Biochemist: A methionine sits in a loop of our target, an M16 family metallopeptidase from Bacillales, and several side chains of an 86-residue minibinder gather around it.

The target sequence is: MVPQFYPGIEQRVKPTEQAHFCLSLPGLAIHDPHIYDLTLLNSIVGGSMSSRLFQDIREEHGLAYSVYSYHLAYEDFGTFGIYAGTGLNQTNRVYELILNILRDVRENGVTKKELNKAKEQLKGSFTLSMESTTNRMSRLGKNELMLGKHPSLDEVVEKIDSIQLDDVVQLAERLFSGPLSFALISPHDDVPEAFRSDPNV

The starting binder is: MTRREKLIEIIERNYELFGDDFTPYDVADRLGLGQPPGSPSPEAPTVEEIRELIEELREALKEVKNPKIRELIREAIEIGERLISE

Computed backbone of the complex, before any changes:
């Protein structure tokens, strides 16, 4: 279970083989007109194997056993979260790499290629979920059903295709600019010094 | 259109769009493997969903002729298998 956004810090000392930590940022509520913009931003940042977090931290540096981002949207608010599972002595290094990626996206944006790949990912995932009668269909479509909205595939595709590079970049500027919540499970006090001194993106 | 036919179409169309920039990680991403099992994301697959996808990809190899596409499918299967074992 991933904690909801809480400004500040929570840690638990447990005799684990890894350090496990989550960062939380504000996200968007389910009704927000930019909710698909956030889905695309998430895909680019850490919600895919092609994402910046996965490629840089897991594949290039080999510093995390697992790293990914996600966003959760509720009636009244949302969160953007990042999980990393790291070696016990790597939490500060991985935390700093994560922040560098968030800051780079905020300040320099994303590329058109990244956006186009994220769009195709979202369209493909949605197309495949429409053919499934399993729990995956229910999970992916739950929020749309609760709002009483049942968009056709064509409507979803058109909405996704209409999103511009600037829409995603402006969202990143808005969301990747504030205080963080940090949660850690580790056998030691492995809270990054960078977080303690400045708990902001 | 069957699920397998849609899987093949997604992979082929994306290879056409992105060419050599379309990697096995991109294939996995298009097929719903961008999040590991256990992620809180509603897009995260279950282990059983990954197994079903692997089976569909193995069947797709029987139908796909293009060597580049076949290689991408084989590597995506390998990615799915690693996700199950982790």
């Amino acid at each position: 279970m991933v904690p909801q956004f809480y400004p500040g810090i929570e840690q638990r000392v447990k005799p684990t083989e890894q350090a496990h930590f989550c960062l939380s940022l504000p996200g968007l509520a389910i009704h927000d007109p930019h909710i698909y913009d956030l889905t695309l931003l998430n895909s680019i940042v850490g919600g895919s194997m092609s994402s910046r977090l996965f490629q840089d931290i897991r594949e290039e540096h080999g510093l995390a056993y697992s790293v990914y981002s996600y966003h959760l949207a509720y009636e009244d608010f949302g969160t953007f979260g990042i999980y990393a599972g790291t070696g016990l002595n790597q939490t500060n290094r991985v935390y700093e790499l994560i922040l560098n990626i968030l800051r780079d996206v905020r300040e320099n944006g994303v590329t058109k290629k990244e956006l186009n790949k994220a769009k195709e990912q979202l369209k493909g995932s949605f197309t495949l979920s429409m053919e499934s009668t399993t729990n995956r269909m229910s999970r992916l479509g739950k929020n749309e059903l609760m709002l009483g909205k049942h968009p056709s595939l064509d409507e979803v595709v058109e909405k996704i295709d209409s999103i511009q590079l600037d829409d995603v970049v402006q969202l990143a500027e808005r969301l990747f600019s504030g205080p963080l919540s940090f949660a850690l499970i580790s056998p030691h006090d492995d809270v990054p010094e960078a977080f303690r001194s400045d708990p902001n993106v | 259109m069957t699920r397998r036919e849609k899987l093949i179409e997604i992979i082929e169309r994306n290879y056409e769009l992105f060419g050599d920039d379309f990697t096995p990680y991109d294939v996995a991403d298009r097929l719903g493997l961008g999040q590991p099992p256990g992620s809180p994301s509603p897009e995260a697959p279950t282990v059983e969903e990954i197994r079903e996808l692997i089976e569909e990809l193995r069947e797709a190899l029987k139908e796909v002729k293009n060597p580049k596409i076949r290689e991408l499918i084989r590597e995506a299967i390998e990615i799915g298998e690693r996700l199950i074992s982790e």

How do they meet?

Structural biologist: The structures and all effects on binding come from computational prediction, not measurement. That methionine is target M49, touched by binder Y25, D29, I79 and L83. The binder's first helix lies along the target helix bearing E120, G124 and L128, while a long binder loop reaches the strand around target Y68.

Biochemist: The first trial changes G to Y at position 34, in that binder loop, where glycine only grazes target G47, S48 and M49. Is the mutation affinity-enhancing, affinity-reducing or neutral?

Structural biologist: Neutral, by prediction. The tyrosine rests against target S48, M49 and F54, but the pose shifts and other contacts go, perhaps cancelling the gain. The starting design remains the current lead.

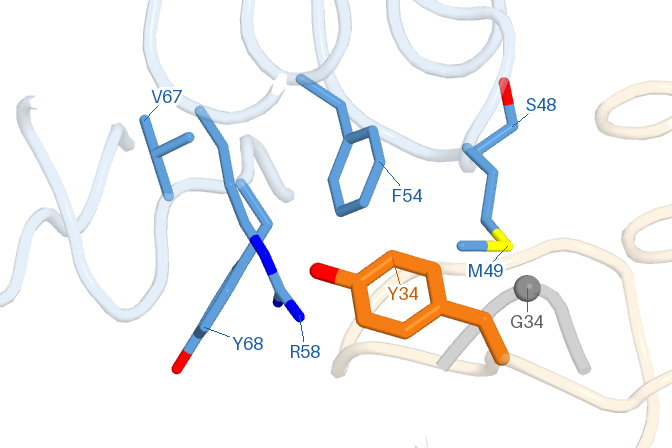
G to Y at position 34 near target S48, M49 and F54, with the old binder laid onto the new pose, the old residue gray, the new orange and the target's residues blue. In every panel, a dashed line is a polar contact in that particular model; the text follows the consensus of the predictions, so the two can differ.

Biochemist: Next, that mutation comes with R to F at position 30, in helix 2, where arginine touches target K117, E120 and Q121. How does the pair fare?

Structural biologist: It is predicted to fare better, and becomes the current lead. F30 lies against target E120, Q121 and G124, and Y34 against M49. A ring may suit the flat patch that glycine leaves on the target helix. Since Y34 alone is neutral, F30 probably matters, though it may need its partner.

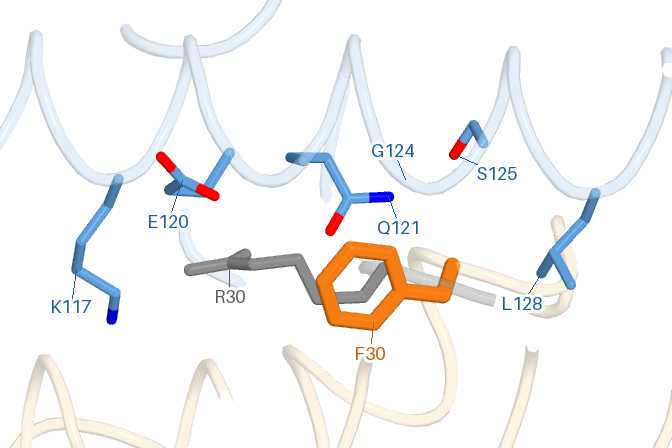
R to F at position 30, beside target E120, Q121 and G124.

Biochemist: Binder loop residue S41 touches target Y68 and hydrogen-bonds to it through its own backbone. What does S to N at position 41 do to affinity?

Structural biologist: It raises predicted affinity, so N41 joins F30 and Y34 in the current lead. Asparagine keeps the same contacts, which leaves the gain without a local explanation. Elsewhere, binder R3 now reaches target S132, and binder Y25 trades target F54 for Q55.

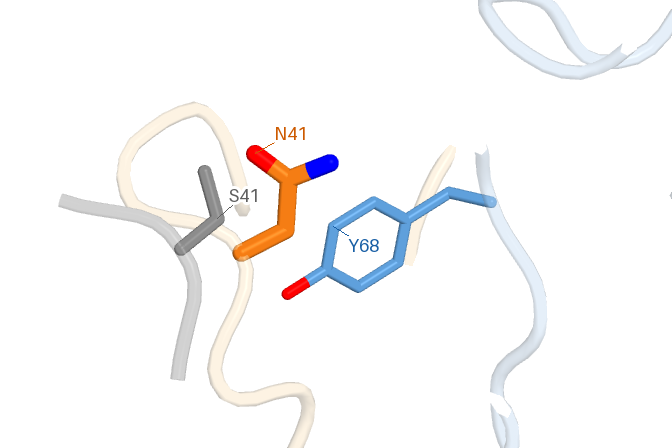
S to N at position 41, beside target Y68.

Biochemist: Further along the loop, binder E43 forms salt bridges with target R139 and K142. Can the variant with E to A at position 43 out-bind the current lead?

Structural biologist: No, it is predicted to fall far short. The backbone hydrogen bond to target R136 survives, but alanine cannot make the salt bridges. This positively charged patch appears to want an acidic partner.

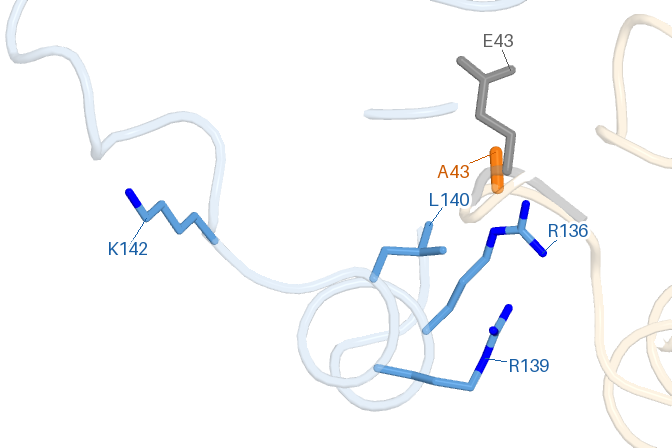
E to A at position 43, with target R136, R139 and K142.

Biochemist: Now take I to A at position 10 with F to Y at position 30. I10, in helix 1, touches target G124, T127 and L128, while F30 covers E120, Q121 and G124. Does the association weaken or strengthen?

Structural biologist: The modelled association weakens greatly. A10 has no lasting contact, and Y30 sits against target G124 and L128 instead. Lost hydrophobic packing is a plausible cause, as is the added hydroxyl, and the two cannot be separated here.

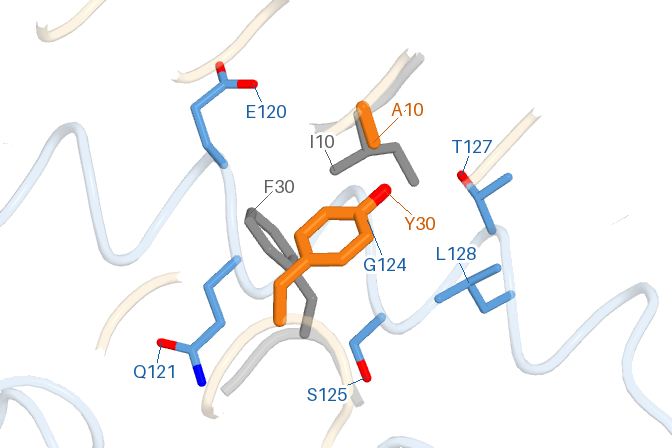
I to A at position 10 and F to Y at position 30, with target E120, G124, T127 and L128.

Biochemist: Binder A28, in helix 2, just brushes target M49. How would you classify A to I at position 28?

Structural biologist: As strongly affinity-reducing in the prediction. Isoleucine does settle against M49, but binder Q35 loses its hydrogen bonds to target S66 and V67. The branched side chain may crowd this spot and displace the loop.

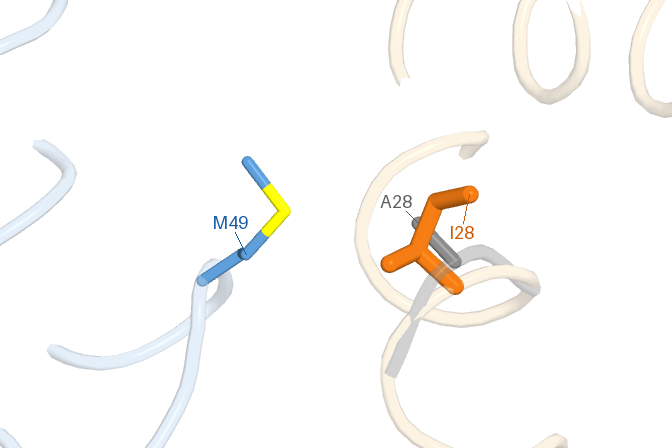
A to I at position 28, beside target M49.

Biochemist: Binder I50, in helix 3, has no persistent contact with the target. How does I to M at position 50 fare against the current lead?

Structural biologist: It is expected to fare worse. Methionine makes no lasting contact either, so the interface does not explain this. The binder's internal packing may be affected.

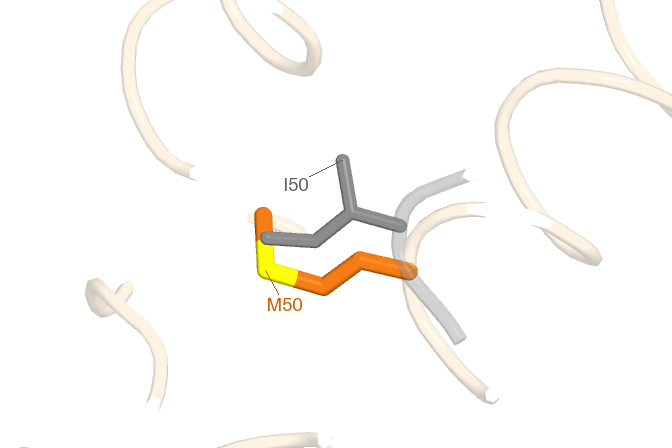
I to M at position 50, with no target residue near enough to draw.

Biochemist: Back in the loop, binder S39 hydrogen-bonds to target S66. What does S to R at position 39 do to affinity?

Structural biologist: It lowers computed affinity sharply. Arginine finds no stable partner, and the bonds from binder Q35 to target S66 and V67 go too. A small polar residue probably lets the loop sit close to the strand.

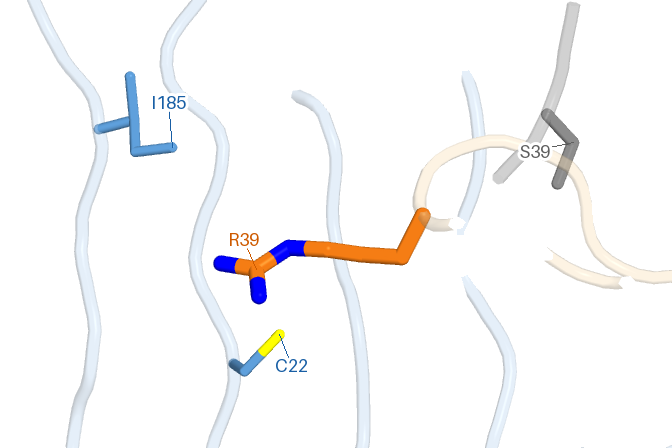
S to R at position 39, with the old binder laid onto the new pose and target C22 and I185 drawn.

Biochemist: Another trial combines P to E at position 40 with E to A at position 43. The proline rests on target Y83, and E43 pairs with target R139 and K142. Can this out-bind the current lead?

Structural biologist: No, it falls short in the prediction. E40 does not keep hold of Y83, and A43 lacks the salt bridges, so both could contribute. The drop is smaller than with A43 alone, which the contacts do not clearly explain.

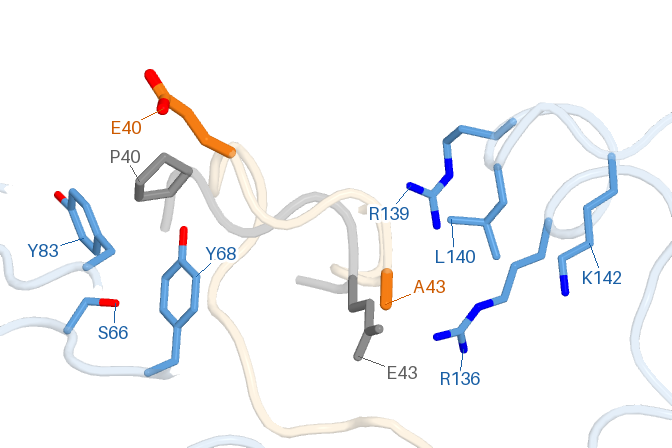
P to E at position 40 and E to A at position 43, with target Y83, R139 and K142.

Biochemist: In helix 1, binder R3 touches target L128, E131 and S132 and hydrogen-bonds to the L128 backbone. Does R to L at position 3 weaken or strengthen the association?

Structural biologist: It is predicted to weaken it substantially. Leucine still meets L128 and S132, but loses the hydrogen bond and the E131 contact. This end of the target helix seems to prefer a long, positive hydrogen-bond donor to a purely hydrophobic group.

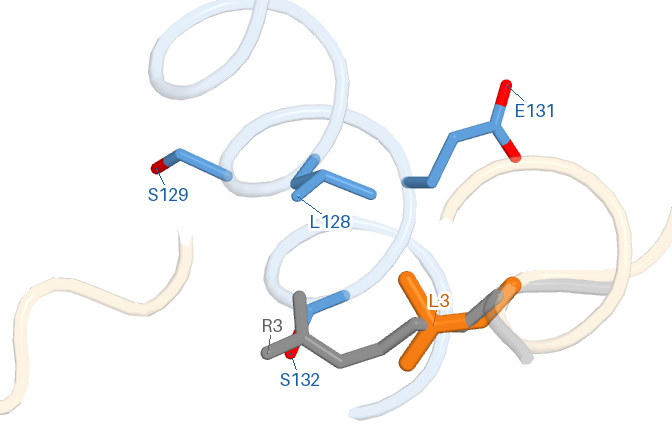
R to L at position 3, with target L128, E131 and S132.

Biochemist: How would you classify E to A at position 43 together with E to Q at position 86? E43 bridges to target R139 and K142, and E86, the binder's last residue, touches and hydrogen-bonds to target Y65.

Structural biologist: Strongly affinity-reducing, as modelled. A43 only skims target R139 and L140, while Q86 bonds to target R58 instead. The missing salt bridges could be enough, since A43 alone also causes a large drop.

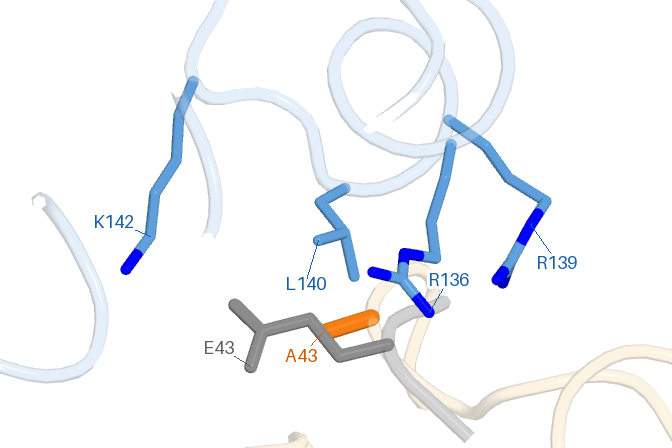
E to A at position 43, with target R139, L140 and K142.

Biochemist: And how does E to Q at position 86 fare alone, starting from that same contact with target Y65?

Structural biologist: Worse than the current lead, by prediction. Glutamine leaves Y65 and hardly reaches target R58. The charged carboxylate may be the better acceptor for the tyrosine hydroxyl.

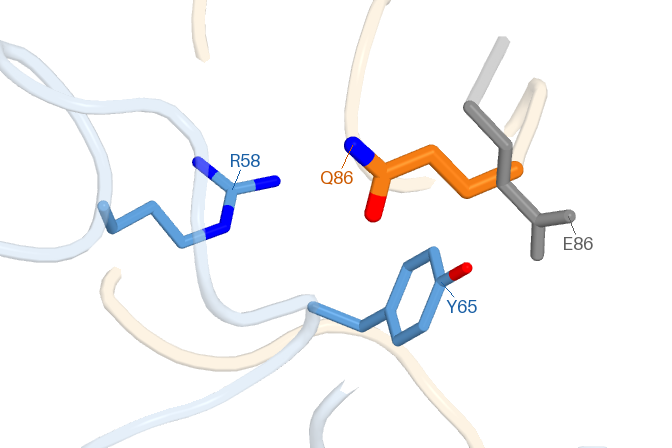
E to Q at position 86, with target R58 and Y65.

Biochemist: Binder loop residue Q35 hydrogen-bonds to target S66 and the V67 backbone, and lies against Y68. What does Q to G at position 35 do to affinity?

Structural biologist: Predicted affinity falls a long way. Glycine holds none of those contacts, and binder S39 also loses its bond to S66. The glutamine likely fastens the loop to the strand, whereas glycine adds flexibility.

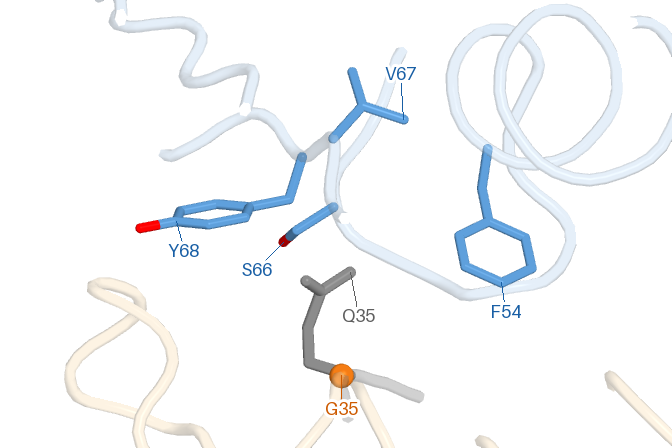
Q to G at position 35, with target S66, V67 and Y68.

Biochemist: Binder P45, late in the loop, makes only glancing contact with target R136. Can P to T at position 45 beat the current lead?

Structural biologist: No, it is expected to bind less well. Threonine has no sustained target contact, and binder L83 leaves target M49. With so little direct contact at stake, proline's value may lie in stiffening the loop.

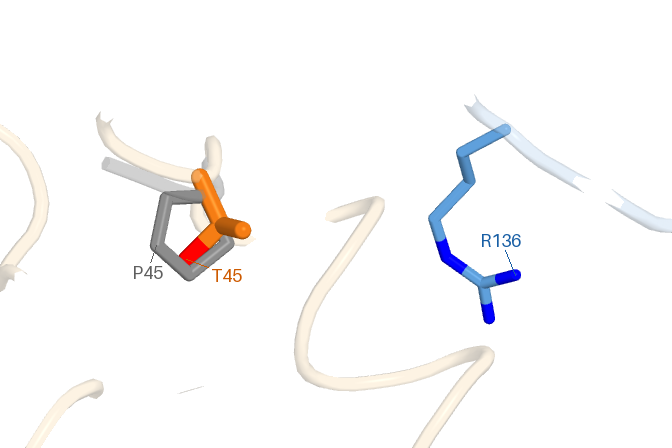
P to T at position 45, near target R136.

Biochemist: In helix 2, binder Y25 touches target M49 and Q55 and hydrogen-bonds to E59, while binder D26 bonds to target S50 and pairs with K117. Do Y to V at position 25 and D to P at position 26 together weaken or strengthen the association?

Structural biologist: They greatly weaken it in the prediction. Valine touches target M49 and S50 but no longer E59, and proline has no stable partner. Lost polar bonds and proline's effect on the helix could both matter, so neither mutation can be singled out.

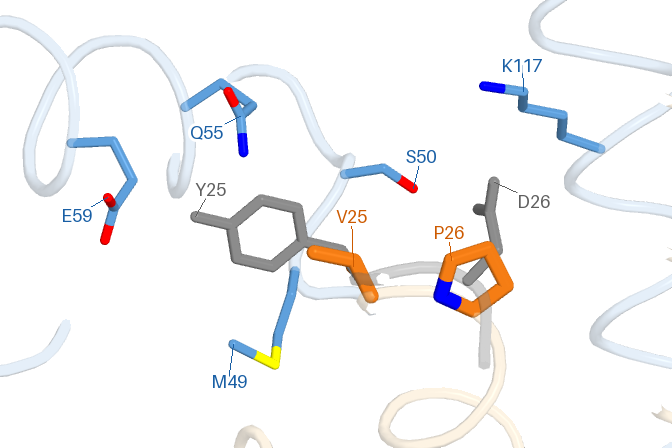
Y to V at position 25 and D to P at position 26, with target M49, S50, E59 and K117.

Biochemist: Binder loop residue A44 lightly brushes target R136. Which class does A to V at position 44 fall into?

Structural biologist: Affinity-reducing, as computed. Valine gains no firm contact, and binder Q35 and S39 lose their hydrogen bonds to the target strand. Its branching may alter the shape of the loop.

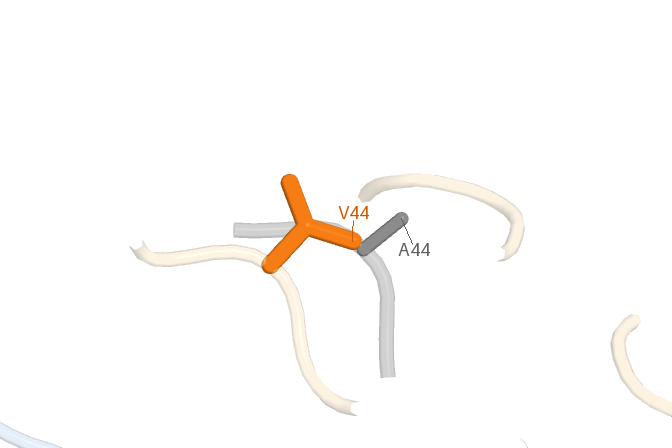
A to V at position 44, with no target residue close enough to show.

Biochemist: In the current lead, loop residue Y34 lies over target G47, S48 and M49 and hydrogen-bonds to R139. How does Y to L at position 34 fare?

Structural biologist: It is predicted to fare worse. Leucine only grazes that target loop and cannot bond to R139. Tyrosine's reach and hydroxyl seem useful in this setting, although it brings no gain alone in the starting design.

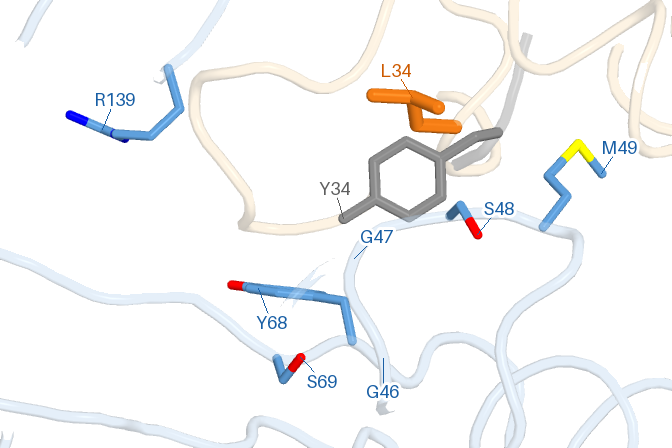
Y to L at position 34, with target G47, S48, M49 and R139.

Biochemist: Which design is best overall?

Structural biologist: The one from the third trial, with R to F at position 30, G to Y at position 34 and S to N at position 41. It is predicted to bind far better than the start, and its interface is modelled with confidence.

Its sequence is: MTRREKLIEIIERNYELFGDDFTPYDVADFLGLYQPPGSPNPEAPTVEEIRELIEELREALKEVKNPKIRELIREAIEIGERLISE

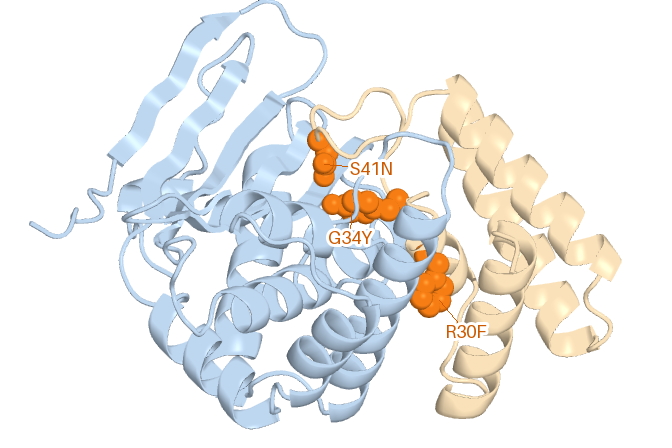
The whole final complex, with the target pale blue, the binder pale orange and the side chains that differ from the start as orange spheres.

Biochemist: So what does this target want from a binder?

Structural biologist: Along the target helix from E120 to L128, the predictions favor hydrophobic side chains, binder I10 and F30, with R3 donating a hydrogen bond at its end. Around target M49, they favor aromatic Y25 and Y34, a small A28, and acidic D26 facing target S50 and K117. The evidence for positions 10, 25, 26 and 30 comes only from paired mutations.

In the binder's long loop, they favor polar Q35, S39 and N41 against the target strand from S66 to Y68, and acidic E43 against target R139 and K142. Another acid, E86, suits target Y65.

They disfavor removing those charges and hydrogen bonds, adding bulk at positions 28, 39 or 44, and the replacements tried for P45 and I50, even though those residues have little or no direct contact with the target.